# Tuning an antibody Fv against Pneumocystis Mediator subunit 11

The target is Mediator of RNA polymerase II transcription subunit 11, from Pneumocystis: MDKVQSRLKQLNEIEKKISSLLREGGLAIEIIVKKSTTKEDESLLKDAFQSHVEKYMELLEDVSVQLRNQVKALEEDRVPINTIPKLQDFAREKNIENWKKVEMFLKKLQVEQKEL

The starting Fv, with heavy (HC) and light (LC) chains each numbered sequentially: VH: QVQLVQSGAEVKKPGSSVKVSCKASGGRIVFLELSWVRQAPGQGLEWMGWIEPLFGTTNYAQKFQGRVIITADESSNTAYMELNSLKSEDTAVYYCAKLGIGYDSSSGTYTNTGLDIWGQGTMVTVSS VL: DIVLTQTPLSLPVSLGDQASISCRSSQSLQRILSKARLHWYLQKPGQSPKLLIYKVSNRASGVPDRFSGSGSGTDFTLKISRVEAEDLGVYFCSQDTIFSTNTFGAGTKLELK

The predicted pose of the binder on its target:
């Protein structure tokens, strides 16, 4: 039981990092579509783009390593049968949260489109 | 090259607030990532948080969450750090500093550095 | 938070000496795709900190080649091959690993004997 709660907490932390990863990727893409007005602005936008790409790659590496560690831990611990329903519940709850984030993002885009 | 010039020293009473300014020149503040770092007299450096005004993103150290507000005003090219509910242990020099971009010889590409340009610092003294 | 422990806290030297400063992190800063985000700053009396070394071993613009940085994992070192008068001051290591609070070491004061 203590192992299950600890692993669920670690998986929740990984999910937060995945959300940050996707945000950094999205911000880098938003910079690509921005129009520069001067060469100084263009240089600074390139610096900002590089910064977000680097943050994205660092988060991607960290998430990949942590997910691999979770898979290894599950293999070593022989995942108990009573753990599977808790993992399914956690996955379902997080899927709902992710769907809400997608909905909010789409509503935000719809508002920005109307303001153009 | 970007330069950062901060507001002057302040003396405050416990329980009050302070708002330190950091004016950028040589580049638009909207495109910078700016951190705030403080240093108590005779002590080391303590990171407080950063802002990226381009997207309105802020990140605060846990210790200061709820007490610090970092903002930026593009029209004045100035960032601000407001620290509320001041205590005597908040007596320090407060710096703004920008995240840099530099060459990484090991990878052959450009990378984020550390904080490459610093303001001159603002002494904030909290005393009764 | 990631704690950075510097040793020594005070390093008395004579001009021309080699100096070595250690920074240990409470957890690994090792990266697969890039160098650790471990940086070194010098703060001279009455001045703001100045970036010397970024990402373990890259010298910042205008920093002489007598400064070098090395290390990996939890152990990092700043070396000065021949100490000059302008090198005196307090040296800080710092880390700004993504998704972590930025932290600084307590500092190492490089001073004349």
């Amino acid at each position: 039981m203590d192992k299950v709660q600890s692993r669920l907490k670690q998986l929740n932390e990984i999910e937060k990092k995945i959300s940050s990863l996707l945000r950094e990727g999205g911000l880098a893409i938003e910079i690509i579509v921005k129009k520069s007005t001067t060469k100084e602005d263009e240089s600074l936008l390139k610096d900002a783009f590089q910064s977000h790409v680097e943050k994205y790659m660092e988060l991607l590496e960290d998430v990949s390593v942590q997910l691999r560690n979770q898979v290894k831990a599950l293999e070593e611990d022989r995942v108990p049968i009573n753990t599977i329903p808790k993992l399914q519940d956690f996955a379902r709850e997080k899927n709902i949260e992710n769907w809400k984030k997608v909905e909010m993002f789409l509503k935000k885009l719809q508002v920005e489109q109307k303001e153009l | 090259q970007v330069q950062l010039v901060q507001s002057g020293a302040e003396v405050k009473k416990p329980g009050s607030s302070v708002k330190v300014s950091c004016k950028a020149s040589g580049g638009r503040i909207v495109f910078l990532e700016l951190s705030w770092v403080r240093q108590a007299p005779g002590q080391g450096l303590e990171w407080m948080g950063w802002i990226e005004p381009l997207f309105g993103t802020t990140n605060y150290a846990q210790k200061f969450q709820g007490r610090v507000i970092i903002t930026a005003d593009e029209s004045s090219n100035t960032a601000y750090m407001e620290l509320n509910s001041l205590k005597s242990e908040d007596t320090a020099v407060y710096y703004c500093a920008k995240l840099g971009i530099g060459y990484d010889s090991s990878s052959g590409t450009y990378t984020n550095t550390g904080l490459d340009i610093w303001g001159q610092g603002t002494m904030v003294t909290v005393s009764s | 938070d990631i704690v950075l422990t510097q040793t020594p806290l005070s390093l008395p030297v004579s001009l021309g000496d080699q100096a070595s400063i250690s920074c240990r992190s409470s957890q690994s800063l090792q990266r697969i795709l890039s160098k650790a985000r471990l940086h070194w700053y010098l703060q001279k009396p009455g001045q703001s900190p100045k970036l010397l070394i970024y990402k373990v071993s890259n010298r910042a613009s205008g920093v002489p080649d007598r400064f070098s940085g090395s290390g990996s994992g939890t152990d990092f070192t700043l070396k000065i091959s021949r100490v000059e008068a302008e090198d005196l001051g307090v040296y800080f290591c710092s880390q700004d690993t993504i998704f972590s609070t930025n932290t600084f070491g307590a500092g190492t004061k490089l001073e004349l004997k």

All structures and binding outcomes here are computed predictions, not lab measurements.

## The heavy-chain loops H1 and H2

Relative to the starting Fv, our first working design, HC G27K/L54Y is predicted to bind far worse. HC G27 in CDR-H1 makes a backbone hydrogen bond to target E40, and HC L54 in CDR-H2 rests against target I31 and K34. The variant cannot be placed reliably, so crowding by the larger tyrosine is only a guess.

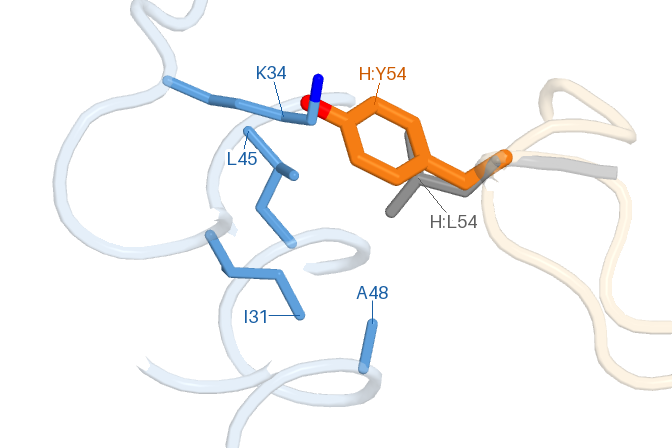
HC L54Y overlaid on the earlier pose near target I31, K34, L45 and A48, with the old side chain gray, the new one orange and target residues blue. In every panel, a dashed line is a polar contact in that particular model; a bond that most other predictions lack is treated as absent in the text.

The binder with HC F31V/L54E is predicted to be a much weaker hit than the working design. HC F31 normally covers target D41, L44 and L45. No dependable pose emerges, but valine offers less surface and glutamate brings charge to a largely nonpolar spot, so either could hurt.

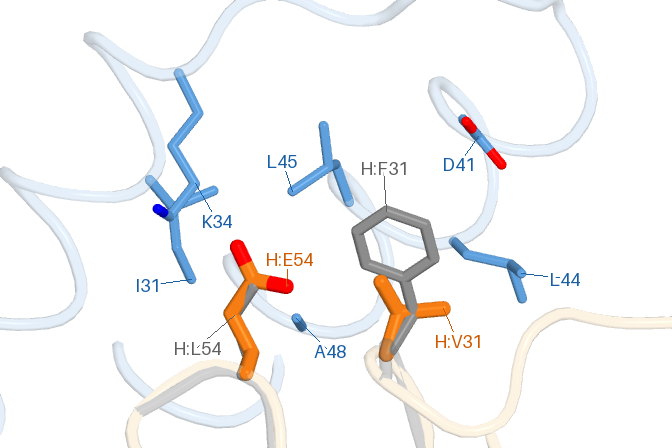
HC F31V/L54E overlaid on the earlier pose near target I31, K34, D41, L44 and L45.

## CDR-H1, CDR-H3 and the light chain

Once HC R28W and LC I98P are made, the modelled interaction is undermined. HC R28 loses its salt bridge to target D41, and tryptophan finds no stable partner. In CDR-L3, LC I98 lies against target K55, E58 and L59, whereas proline meets E61 in a different binding pose. Either lost contact may help orient the Fv.

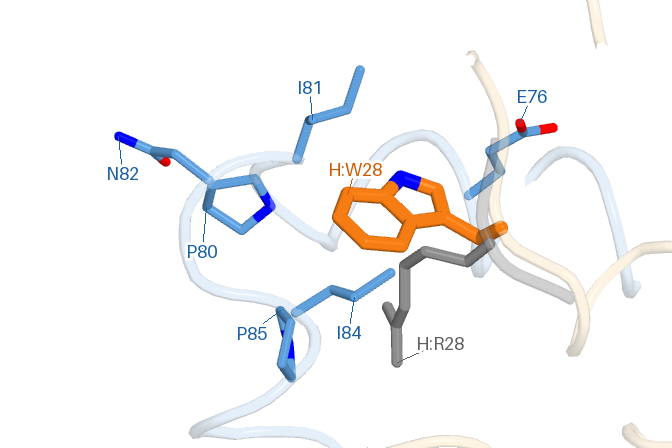
HC R28W near target E76, P80, I81 and I84, with the old binder overlaid on the new pose.

If HC G27R and LC R37Q are introduced, binding is expected to stay about the same. HC position 27 trades its backbone bond to target E40 for packing against L44. In CDR-L1, LC R37 gives up a salt bridge to target E54, and glutamine only grazes E58. The effects may be small or may cancel; neither change is kept.

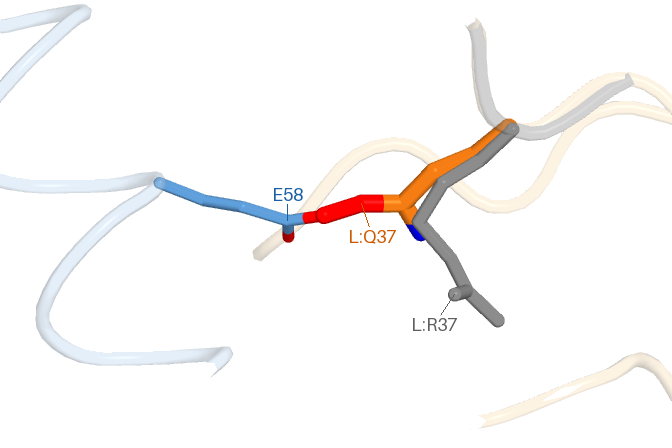
LC R37Q near target E58, with the old binder overlaid on the new pose.

The variant with HC I101K and LC L33F gains predicted strength over the working design. In CDR-H3, lysine sits against target D47 as isoleucine does, plausibly adding charge attraction. LC L33 has packing and a backbone bond with target E61, which phenylalanine merely brushes, while LC F99 swaps target S20 for D62. Neither change is tested alone, and both carry forward.

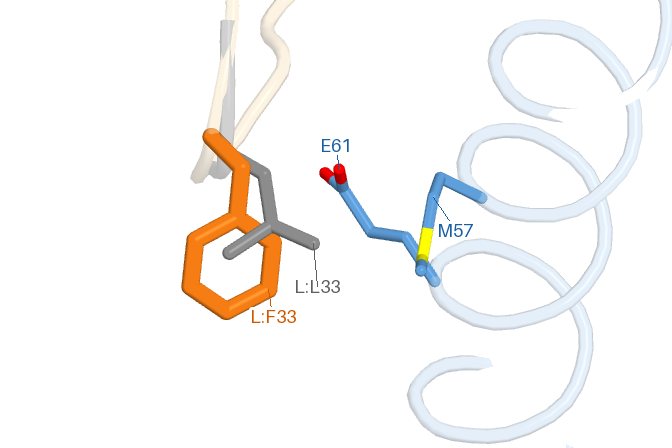
LC L33F beside target M57 and E61.

## Across the heavy-chain loops

Relative to the working design, HC L54E/Y110S is expected to bind far worse. Glutamate forms a salt bridge with target K34 but gives up leucine's packing against I31 and K34. HC Y110 leans on target D47, while serine hardly reaches Q50. The new charge pair apparently cannot repay the lost packing.

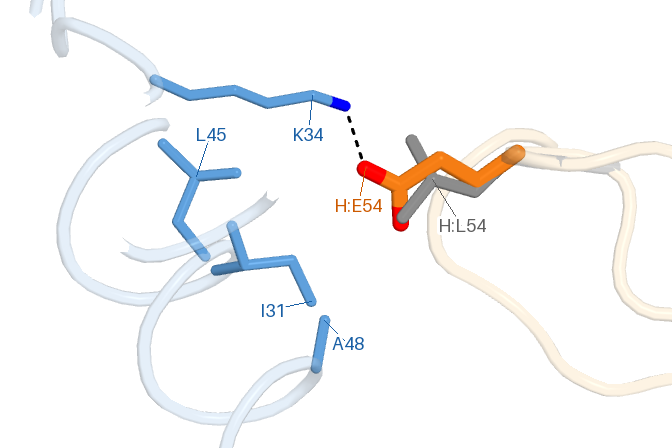
HC L54E near target I31, K34, L45 and A48, with the old binder overlaid on the new pose.

The binder with HC F31W/W50Y is predicted to be a comparable hit to the working design. Tryptophan covers target L44 and L45 as phenylalanine does, suggesting room for a larger ring. HC position 50 loses only a marginal touch on target K55, and HC L54 slips off target I31. The working design stays.

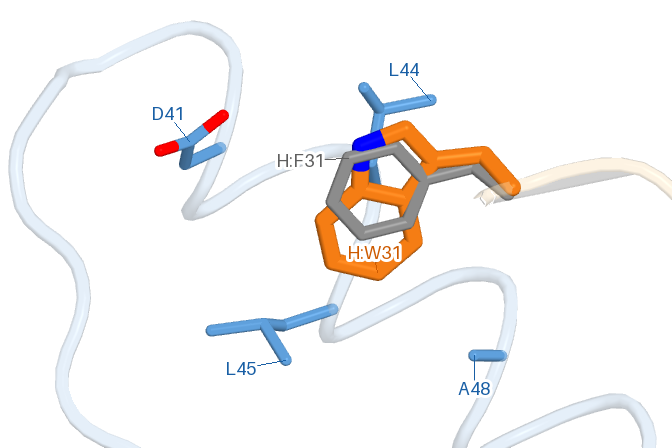
HC F31W beside target D41, L44, L45 and A48.

Once HC L99G/N112S is made, the computed interaction is strengthened. Neither residue at HC position 99 holds a target contact. Serine keeps asparagine's hydrogen bonds to target E54 but drops its packing and its bond to S51. HC K101 now hydrogen-bonds to target Q50, S51 and the D47 backbone, so the smaller residues may let CDR-H3 settle differently. Both changes join the working design.

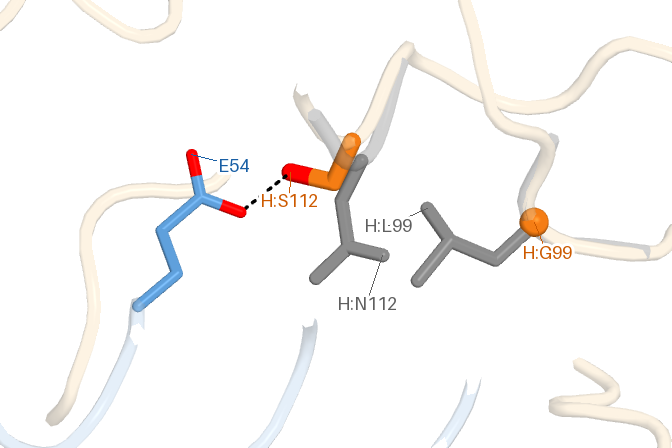
HC L99G/N112S with target E54, the old binder overlaid on the new pose.

If HC F31Y/K101V is introduced, predicted binding stays about the same. Tyrosine keeps the ring's contacts with target D41, L44 and L45. Valine loses lysine's hydrogen bonds but packs against target D47 and Q50, and HC L32 picks up target L44. Those bonds therefore look replaceable in this combination. Neither change is adopted.

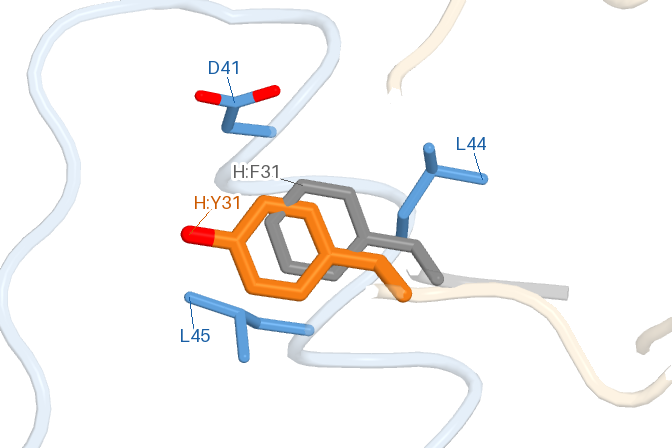
HC F31Y beside target D41, L44 and L45.

The HC F31H/E33G/S112D variant loses a great deal of predicted strength against the working design. With no trustworthy pose, only the old contacts offer clues. Histidine is more polar than the phenylalanine covering target L44 and L45, glycine removes a salt bridge to target K55, and aspartate puts negative charge where serine bonds to target E54.

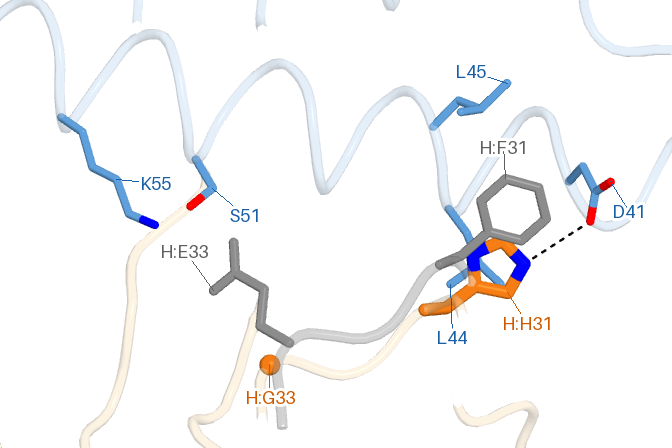
HC F31H/E33G near target D41, L44, L45, S51 and K55.

## The light-chain loops, CDR-H2 and CDR-H3

Relative to the working design, LC I32K/R37N/F99Y is predicted to bind worse. Lysine preserves isoleucine's contacts with target E61. Asparagine replaces salt bridges to target E54 and E58 with a hydrogen bond to E58. Tyrosine keeps target S20 and L59 but leaves K16 and K17 and bonds to E24. The earlier variant containing LC R37Q holds level, so losing arginine may not be the whole explanation.

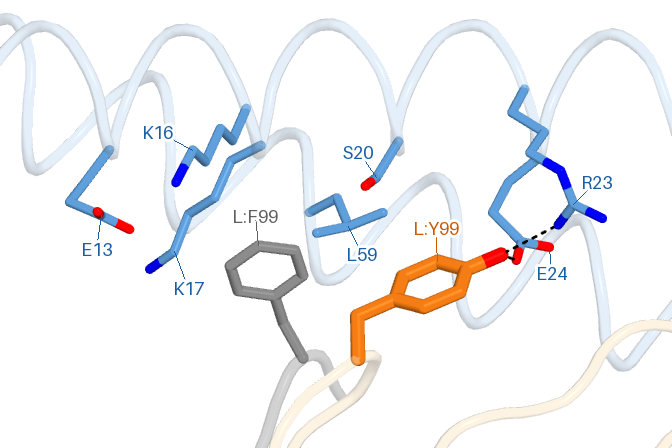
LC F99Y among target K16, K17, S20, E24 and L59.

The binder with HC L54F/S112P and LC F99Q is modelled as a much weaker hit. It has no reliable pose to inspect. Proline could disrupt serine's bonds to target E54, phenylalanine may fit poorly in leucine's place by target I31 and K34, and glutamine is a polar substitute for a ring lying against target L59.

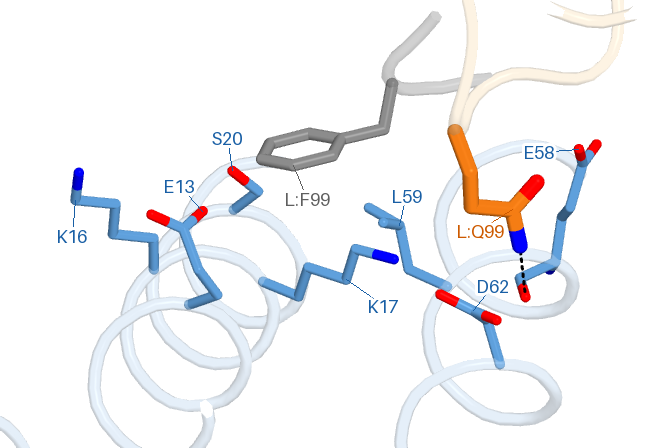
LC F99Q among target K16, K17, S20, L59 and D62.

Once HC L54F/Y110F and LC F33V are made, the predicted interaction is severely undermined. HC F54 contacts target K34 and L45 instead of I31 and K34, and neighbouring HC F55 loses K34. HC F110 lacks tyrosine's backbone bond to target Q50, while LC V33 exchanges packing against target E61 and E103 for a backbone bond to E61. Extra bulk may be unsettling CDR-H2, though the cause is not isolated.

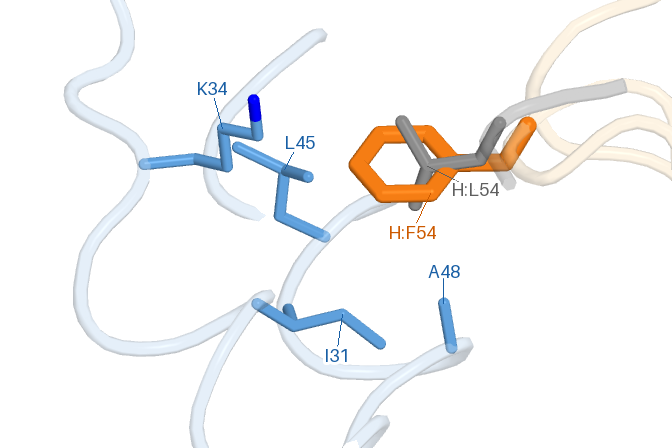
HC L54F beside target I31, K34, L45 and A48.

If HC L54G/F55Y/T111I is introduced, binding is expected to weaken sharply. Glycine loses leucine's contacts. HC F55 spans target L27, E30, I31, K34 and H52, but tyrosine retains only L27. Isoleucine cannot make threonine's hydrogen bond to target E54, and HC K101 loses its hydrogen bonds too. New CDR-H1 contacts apparently fail to compensate.

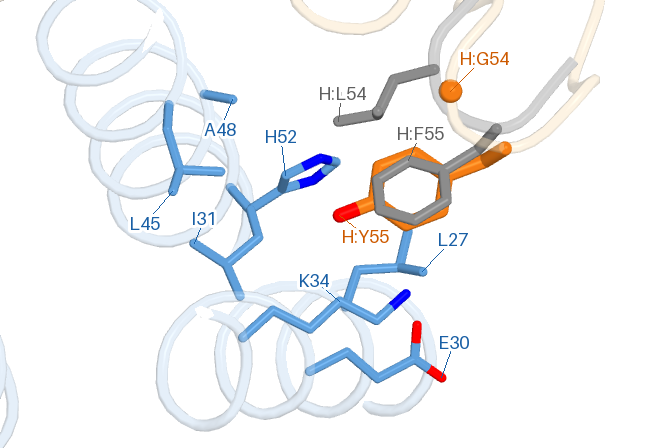
HC L54G/F55Y near target L27, E30, I31, K34 and H52.

## Around CDR-L3

The LC S34D/I98L variant loses predicted strength against the working design. Leucine retains isoleucine's packing against target K55, E58 and L59 and adds a backbone bond to E58. Aspartate loses serine's faint contact with target E58, while LC R31 trades its salt bridge to target D62 for one to E58. Adding an acid near this acidic stretch is a plausible liability.

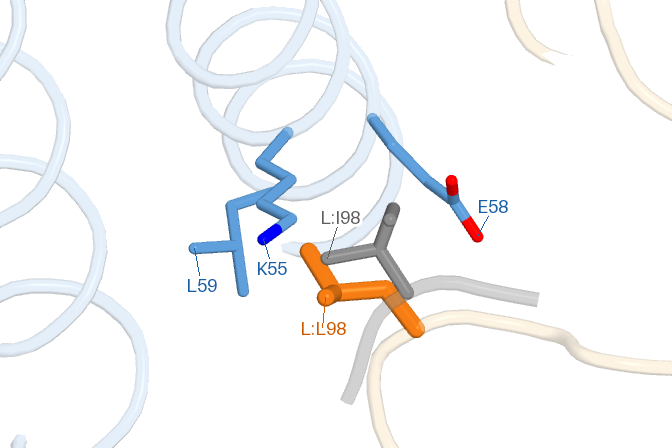
LC I98L beside target K55, E58 and L59.

Relative to the working design, the variant with HC T109S and LC I98V/F99L is predicted to bind better. HC position 109 has no stable contact before or after. Valine keeps target K55, E58 and L59, and leucine keeps target K17, S20 and L59 while releasing K16. HC E33 gains a hydrogen bond to target S51. Smaller side chains may seat more easily, but the contacts do not clearly explain the gain. All three changes are kept.

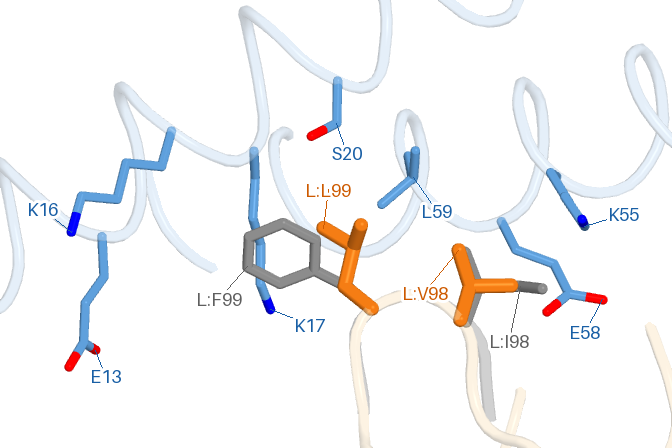
LC I98V/F99L near target K17, S20, K55, E58 and L59.

## The whole interface

The best design carries HC L99G/I101K/T109S/N112S and LC L33F/I98V/F99L. Its interface is confidently modelled, and it is predicted to bind far better than the start.

Final sequence: VH: QVQLVQSGAEVKKPGSSVKVSCKASGGRIVFLELSWVRQAPGQGLEWMGWIEPLFGTTNYAQKFQGRVIITADESSNTAYMELNSLKSEDTAVYYCAKGGKGYDSSSGSYTSTGLDIWGQGTMVTVSS VL: DIVLTQTPLSLPVSLGDQASISCRSSQSLQRIFSKARLHWYLQKPGQSPKLLIYKVSNRASGVPDRFSGSGSGTDFTLKISRVEAEDLGVYFCSQDTVLSTNTFGAGTKLELK

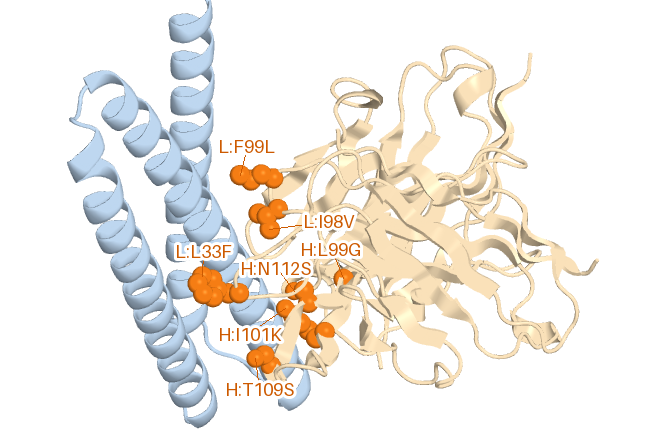
The final complex, with the target pale blue, the binder pale orange and side chains that differ from the start as orange spheres.

The predictions favor hydrophobic HC L54 and F55 against the target patch around L27, I31 and K34. Every variant replacing that leucine fares far worse, although none changes it alone. They also favor a nonpolar ring at HC position 31 over target L44 and L45, where phenylalanine, tyrosine and tryptophan all appear acceptable.

Along target D47 to E54, the favored CDR-H3 combines HC Y110 with the small hydrogen-bonding residues T111 and S112, plus lysine or possibly valine at position 101. On the light chain, R31, R37 and K55 complement target E54, E58, E61 and D62, while compact aliphatic residues at LC positions 98 and 99 cover target L59.

Since the changes always come in groups, the warnings are inferences: avoid new acids facing the acidic helix, prolines at contact positions in either CDR3, and trading hydrophobic packing in CDR-H2 for a salt bridge.